# A minibinder against a Cloacimonadota acylphosphatase

The target is an acylphosphatase from Candidatus Cloacimonadota, a member of a family of small enzymes that hydrolyze acyl phosphates.

Target sequence, possibly one domain of the protein: MRTLHIIATGIVQGVCFRYFTSYNARQFGIHGYVKNLSNGDVEIIAQGETQNLQPFLEKLKLGPPAARIDDIKIEEDPEQIEYDSFEITY

Starting design, a helical minibinder of 90 residues: QSFEDELSKEDRDVLMEILGRSKSDNARFLYDVIKHPEIFDKNGKLSEDEFFEILRQVIVFMERELKEGGYDKKEKRKFEKLLDKLKRLQ

Modelled complex:
């Protein structure tokens, strides 16, 4: 069980990226949240087993049709919070 | 807003046809988000901004699909008519 803090940069707001993220989190059993940041980036907390996180991250790099993913910054999250769902937060 | 409110049944059937036939990874995402919006919103309805975000993804998807999808002339004509209608909703 790992928790990742992810920042996506590019054309990632207004292009269904939060819905795309939530959809793929459900498919791979990933918990956490996705949120638009005021600077135009998207923040994702992704919690799951390594074998489930890997394919989830590959989907994030592709994005929905009109998105342009310029960068995906991934760090281990030091917080010890357990998530029981994946939410779009606002 | 919903695609049910903005498109005739005939046009929705054509939309779901191309999404269901496509081999594109994003076709499945778009199919599910249109067919089952309650996955992403507990009211089962999209906000105005969310509708237009999804609409933009559908338009980009269809442009790419018609260019690359190998459809015959009759099928291309049908899908191009839908694409034109979708662009007018923007």
């Amino acid at each position: 069980m790992r928790t990742l803090h992810i920042i996506a940069t590019g054309i990632v707001q207004g292009v269904c990226f939060r819905y795309f993220t939530s959809y793929n989190a459900r498919q791979f059993g990933i918990h956490g949240y996705v949120k638009n940041l005021s600077n135009g980036d998207v923040e994702i907390i992704a919690q799951g087993e390594t074998q489930n996180l890997q394919p989830f991250l590959e989907k994030l790099k592709l994005g929905p049709p009109a998105a342009r993913i310029d960068d995906i910054k991934i760090e281990e999250d030091p917080e010890q919070i357990e998530y029981d769902s994946f939410e779009i937060t606002y | 807003q919903s695609f049910e409110d903005e498109l005739s049944k005939e046009d929705r059937d054509v939309l779901m046809e191309i999404l269901g036939r496509s081999k594109s990874d994003n076709a499945r995402f778009l199919y599910d988000v249109i067919k089952h919006p309650e996955i992403f919103d507990k009211n089962g309805k999209l906000s105005e901004d969310e509708f237009f975000e999804i609409l933009r993804q559908v338009i980009v998807f269809m442009e790419r699909e018609l260019k690359e999808g190998g459809y015959d002339k009759k099928e291309k004509r049908k899908f191009e008519k839908l694409l034109d209608k979708l662009k007018r909703l923007q």

The site on the target includes a loop at G14–C16, a helical face bearing Y19, F20, Y23 and R26, and a stretch from K59 and L62 into the proline loop G63–A66. The binder meets it with helix 2, helix 3 and the loop between them.

All structures and outcomes here are computed, with each verdict coming from a predicted interface rather than an assay. Each mutant is built on the best design so far, the incumbent, and compared with it.

## Around the target's proline loop

The predicted outcome of D25T with N26Q, both in helix 2, is improved engagement of the target. Binder D25 forms a salt bridge with target K59, whereas T25 hydrogen bonds to that lysine and packs against it and against target F20 and L62. Binder Q26 does what the asparagine does, bonding to the backbone of target G63 and resting on P64 and P65. Binder F29 also gains contact with target C16. Threonine's mix of hydroxyl and methyl plausibly suits this partly greasy patch, though neither mutation is tested alone. The pair becomes the incumbent.

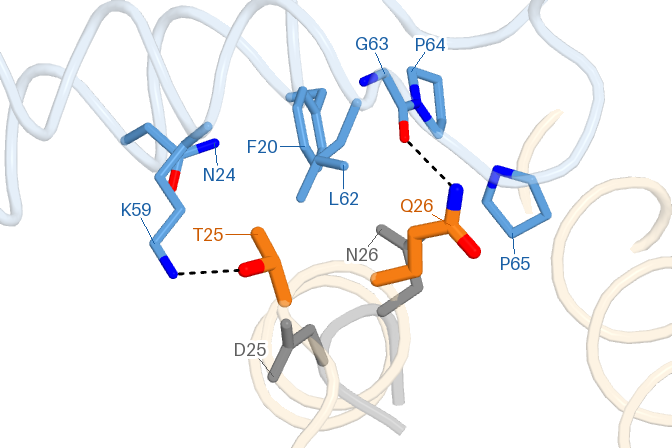
D25T and N26Q beside target F20, K59, L62 and G63–P65, with old side chains gray, new ones orange and target residues blue. In every panel, a dashed line is a polar contact in that particular model; only those that persist from model to model count as bonds in the text.

The Q57N form of the binder, altered in helix 3, is predicted to grip the target more tightly. In the incumbent, binder Q57 lies against target V15, C16 and P64–A66, but hydrogen bonds only to the backbone of A66. N57 packs against just P65 and A66, yet bonds to the backbones of both V15 and A66. The shorter amide seems better placed to bridge the two target loops. Binder Q26 also rests against target L62 in this model. Q57N is carried forward.

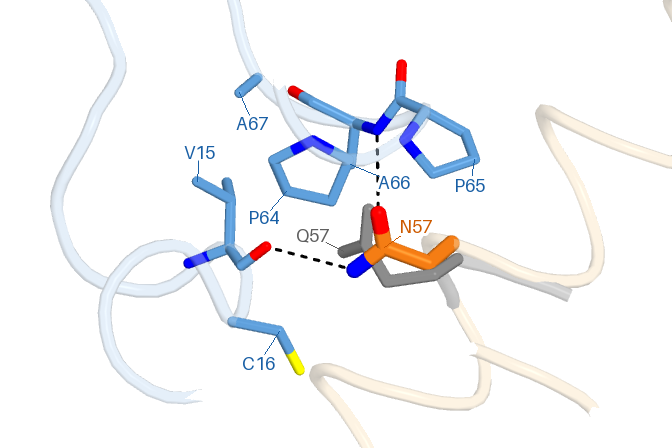
Q57N with target V15, C16 and P64–A67.

For T25D, Q26H and V60W together, the computed effect on binding is strongly unfavorable. Binder position 25 regains its salt bridge with target K59 but gives up packing on K59 and F20. H26 keeps the glutamine's contacts, and W60 in helix 3 touches the same target P65 and A66 as the valine. Although binder N57 gains target C16, binder F29 loses it, and binder L30 leaves target P65. The bulky tryptophan may disturb the fit, but the blame cannot be divided. The incumbent stays.

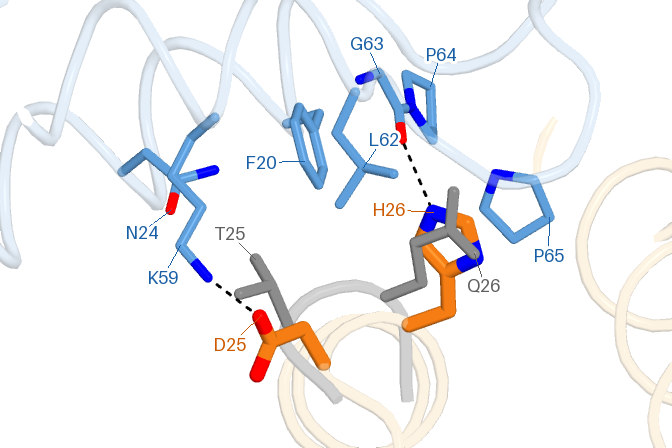
T25D and Q26H near target F20, K59, L62 and G63–P65.

Predicted affinity decreases following Q26Y, I39W and F61W. Binder Y26 keeps the bond to target G63 and the packing on both prolines, but trades target L62 for F20. Its neighbor T25 loses its hold on target F20 and K59, perhaps crowded out by the ring. The tryptophans reach no new partners: binder W39, in the loop, still meets target R26, and W61, in helix 3, still meets target P65. Binder V33 gains contact with target Y19, but the set is dropped.

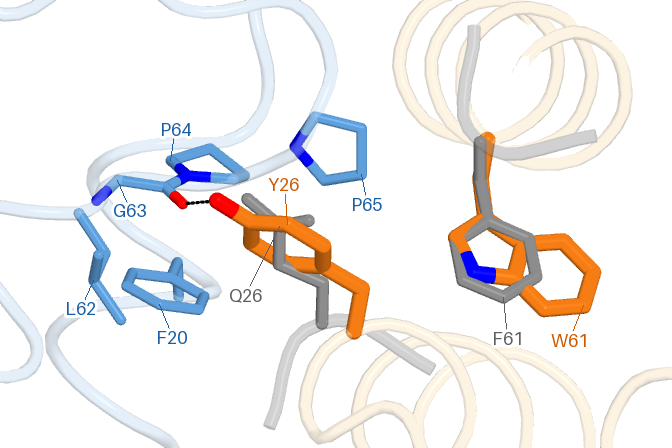
Q26Y and F61W with target F20, L62 and G63–P65.

## The binder's helices and the target's aromatic face

Following D84K, the target is expected to be bound about as well as by the incumbent. This binder position lies in helix 4, and neither residue makes steady contact with the target, which probably explains why reversing the charge matters so little. D84 stays.

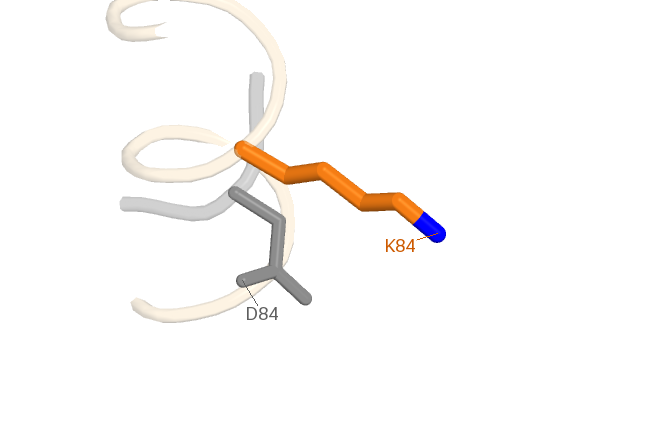
D84K, with no target residue near enough to be drawn.

Combining T25K and I54T brings a predicted loss of engagement. The binder shifts its pose. Its K25 leaves target F20 and K59 for P65, while its T54, in helix 3, only grazes target C16, against which the isoleucine packs. Binder Q26 loses target L62, P64 and the bond to G63. In exchange, binder F29 moves onto the target prolines and binder D32 makes a backbone hydrogen bond with target Y19. Repulsion between the new lysine and target K59 could drive the shift, though I54T may contribute. Neither is kept.

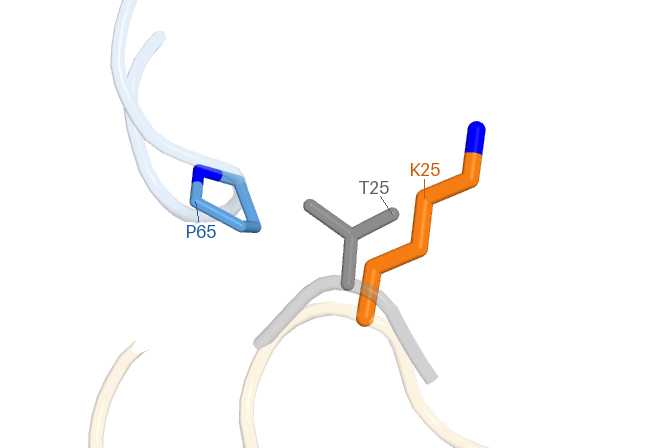
T25K and target P65, with the old binder laid onto the new pose.

The F61L form is modelled as gripping the target about as tightly as the incumbent. Both binder side chains pack on target P65, so an aromatic ring appears unnecessary for covering this proline. F61 is retained.

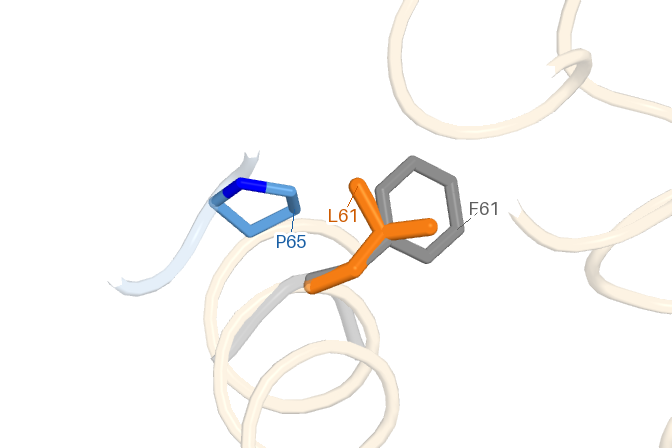
F61L beside target P65.

The computed effect of D32E, in helix 2, is neutral for binding. Binder D32 packs on target Y23 and hydrogen bonds to it, while the longer E32 keeps only the packing. That bond seems to contribute little, and the incumbent is unchanged.

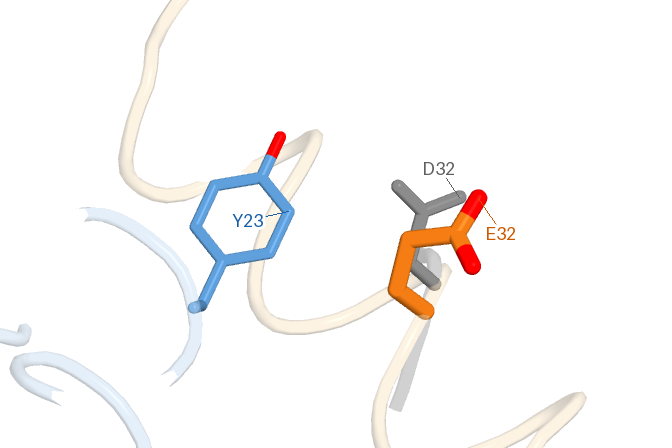
D32E beside target Y23.

With F29M, I39A and F61Y, modelled affinity falls below the incumbent's. Binder F29, in helix 2, spans target C16, Y19, F20 and Y23, whereas methionine reaches only F20 and Y23. Binder A39 loses both the packing and the backbone hydrogen bond that I39 makes with target R26, while Y61 stays on target P65. Binder T25 gains target Y23, and binder L30 loses target P65. Thinner coverage of the aromatic face and release of the arginine are both plausible causes. The mutant is set aside.

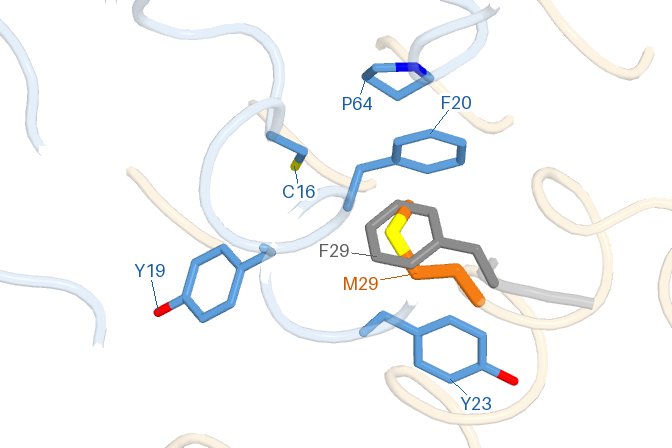
F29M among target C16, Y19, F20, Y23 and P64.

After V33L, in helix 2, the target should be bound about as well as before, by prediction. The binder's valine only brushes target Y19, and leucine packs against it. Binder T25 also gains target L62, and binder F29 gains target P64. These extra contacts bring no clear benefit, so V33 remains.

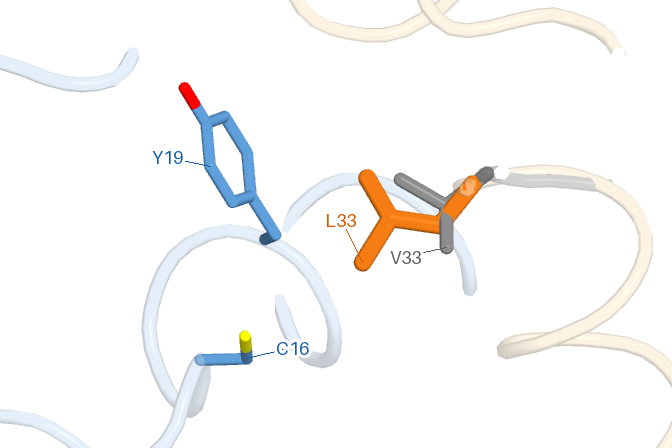
V33L near target C16 and Y19.

## The target's backbone and the binder's periphery

The predicted outcome of N57L with F61R is a large loss of engagement. Binder L57 packs on target V15, C16 and P65, but its side chain cannot make the asparagine's hydrogen bonds to the V15 and A66 backbones. Binder R61 still lies on target P65. Binder F29 loses target C16, and binder R56 loses target A66. Stranding polar backbone groups against a hydrocarbon is a likely cost, consistent with the Q57N result, although the new charge at 61 may share the blame. Both mutations are dropped.

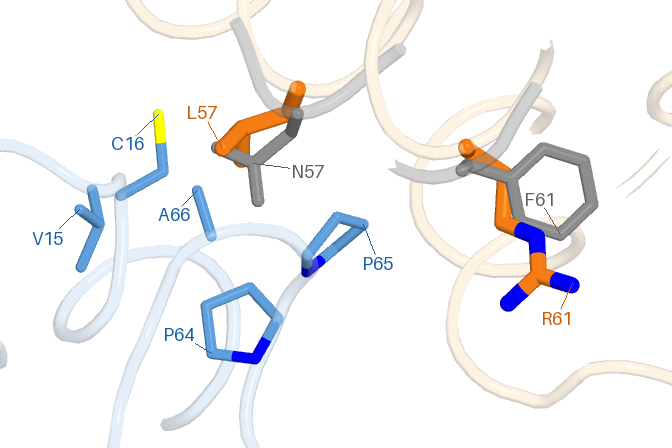
N57L and F61R with target V15, C16 and P64–A66.

The S2N form is computed to hold the target about as tightly as the incumbent. The position is in a loop at the binder's N terminus, with no steady target contact before or after. The serine stays.

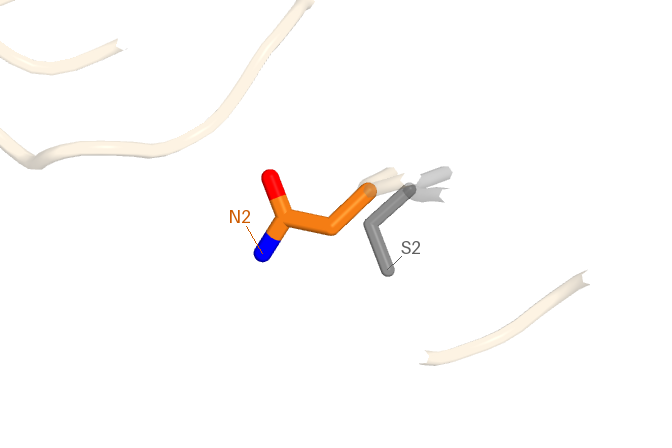
S2N, with no target residue close enough to be shown.

## The edge at target Y19, Y23 and R26

Taken together, D32E, I39K and I54L have a favorable predicted effect on binding. Binder E32 again packs on target Y23 without a hydrogen bond. Binder K39 keeps the backbone bond with target R26 but loses the isoleucine's packing, and L54 has only a glancing contact with target C16. Elsewhere, binder F29 gains target P64 and binder L46 gains target Y19, while binder L30 leaves target P65.

The mutated residues all lose contact, so their own interactions do not explain the gain, and a subtle reseating of the binder may be responsible. Since D32E alone is neutral, the benefit presumably involves one of the other mutations or the combination. All three enter the incumbent.

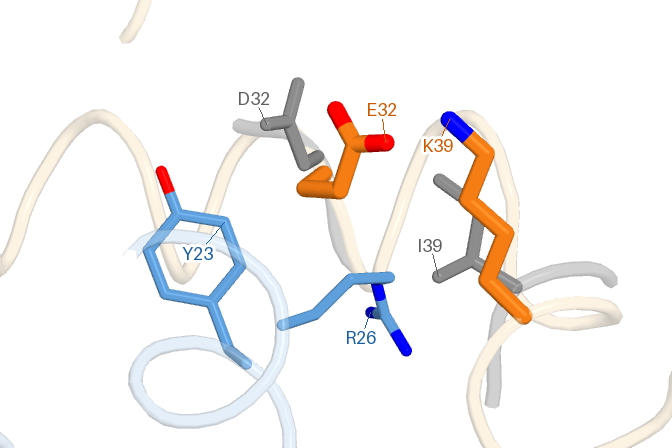
D32E and I39K beside target Y23 and R26.

Predicted affinity is maintained following R28K and K39R. Binder position 28, in helix 2, only skims target Y23 with either side chain. Binder R39 preserves the backbone bond with target R26, as might be expected of a conservative swap. Binder E32 gains a salt bridge with R26 and binder V33 packs on target Y19, without a clear payoff. The incumbent stands.

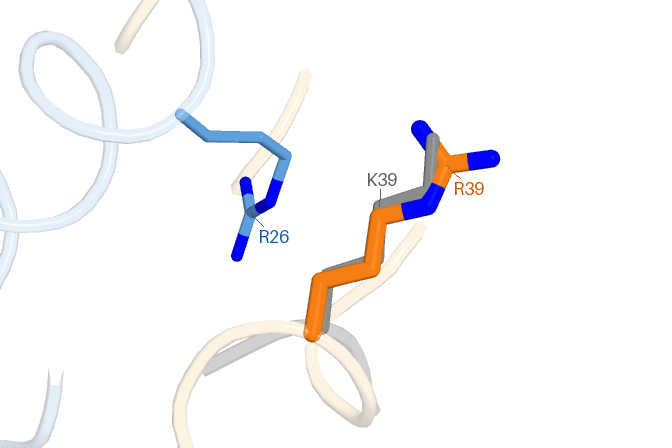
K39R beside target R26.

With F40L and R56K, the target is expected to be bound much as it is by the incumbent. In the binder's loop, L40 keeps the phenylalanine's packing on target Y19 and Y23, and adds packing and a backbone hydrogen bond with target S22. In helix 3, K56 rests on target A66 as the arginine does. Binder V33 and D41 gain contacts with target Y19, and binder T25 with target L62. Both replacements seem able to fill the existing roles, but neither is adopted.

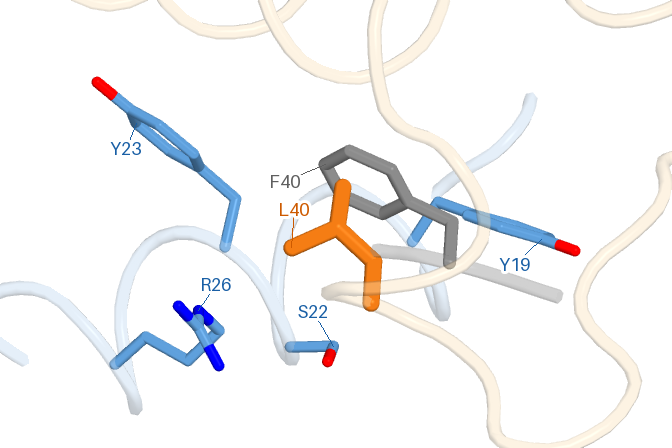
F40L with target Y19, S22, Y23 and R26.

## The rim along helices 2 and 3

E50Q with E53D, both in helix 3, leaves modelled engagement essentially unchanged. Binder Q50 hydrogen bonds to and packs on target Y19 just as the glutamate does, suggesting that the charge is dispensable. The shorter binder D53 still touches target G14 but loses the bond to the C16 backbone, apparently at little cost. Both glutamates remain.

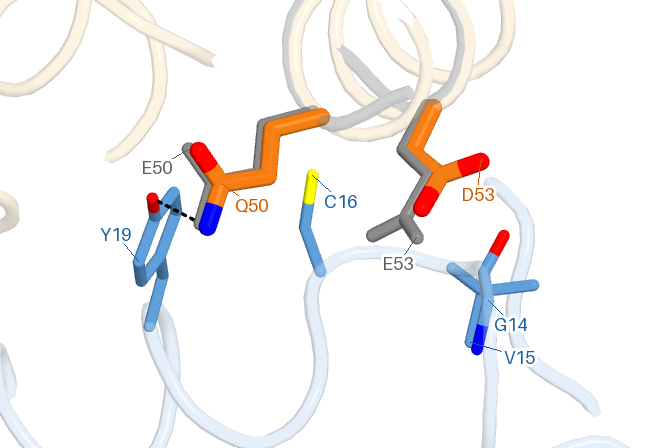
E50Q and E53D near target G14–C16 and Y19.

The form carrying R28S and D72K is predicted to grip the target about as tightly as the incumbent. Binder position 28 has only marginal contact with target Y23 either way, and position 72, in a loop, has no steady target contact. Neither seems placed to matter much, and the pair is not kept.

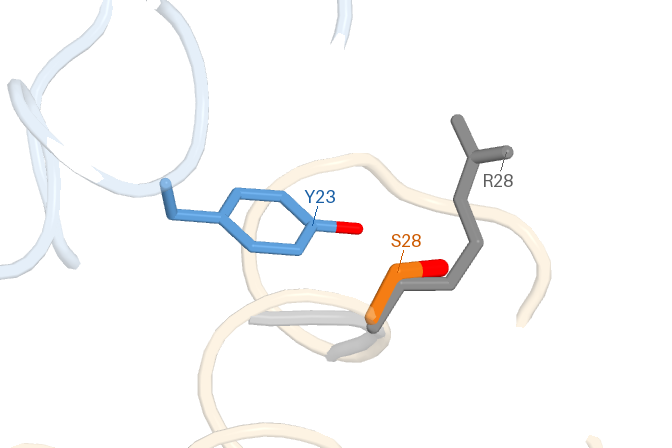
R28S near target Y23.

## The resulting complex

The best design carries D25T, N26Q, D32E, I39K, I54L and Q57N. Its interface is modelled with confidence, and it is predicted to bind far better than the start.

Final sequence: QSFEDELSKEDRDVLMEILGRSKSTQARFLYEVIKHPEKFDKNGKLSEDEFFELLRNVIVFMERELKEGGYDKKEKRKFEKLLDKLKRLQ

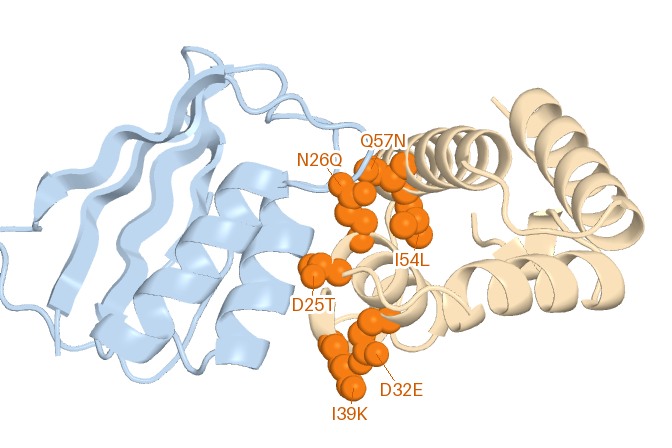
The whole final complex, with the target pale blue, the binder pale orange and side chains that differ from the start as orange spheres.

## What this target wants

The predictions favor a short amide at binder position 57, bonding to the backbones of target V15 and A66. This is the only gain traced to a single mutation. In helix 2, they favor a small, uncharged polar residue at 25 between target F20 and K59, glutamine at 26 against the G63 backbone, and phenylalanine at 29 across the aromatic face, though this evidence comes from combined mutations.

Around that core, the models favor hydrophobic cover from binder 40 and 46 on target Y19, and from binder 60 and 61 on target P65, whose backbone also bonds to binder R64. Leucine serves about as well as phenylalanine at 40 and 61. Binder 50 suits a polar partner for target Y19, and binder 39 a residue that preserves the backbone bond with target R26. Binder positions 2, 28, 72 and 84 tolerate the changes tried.

The predictions argue against combinations that put a charge at binder 25, larger rings at 26 or 60, a hydrocarbon at 57, or smaller side chains at 29 and 39. An added contact or salt bridge is not by itself a reason to expect tighter binding.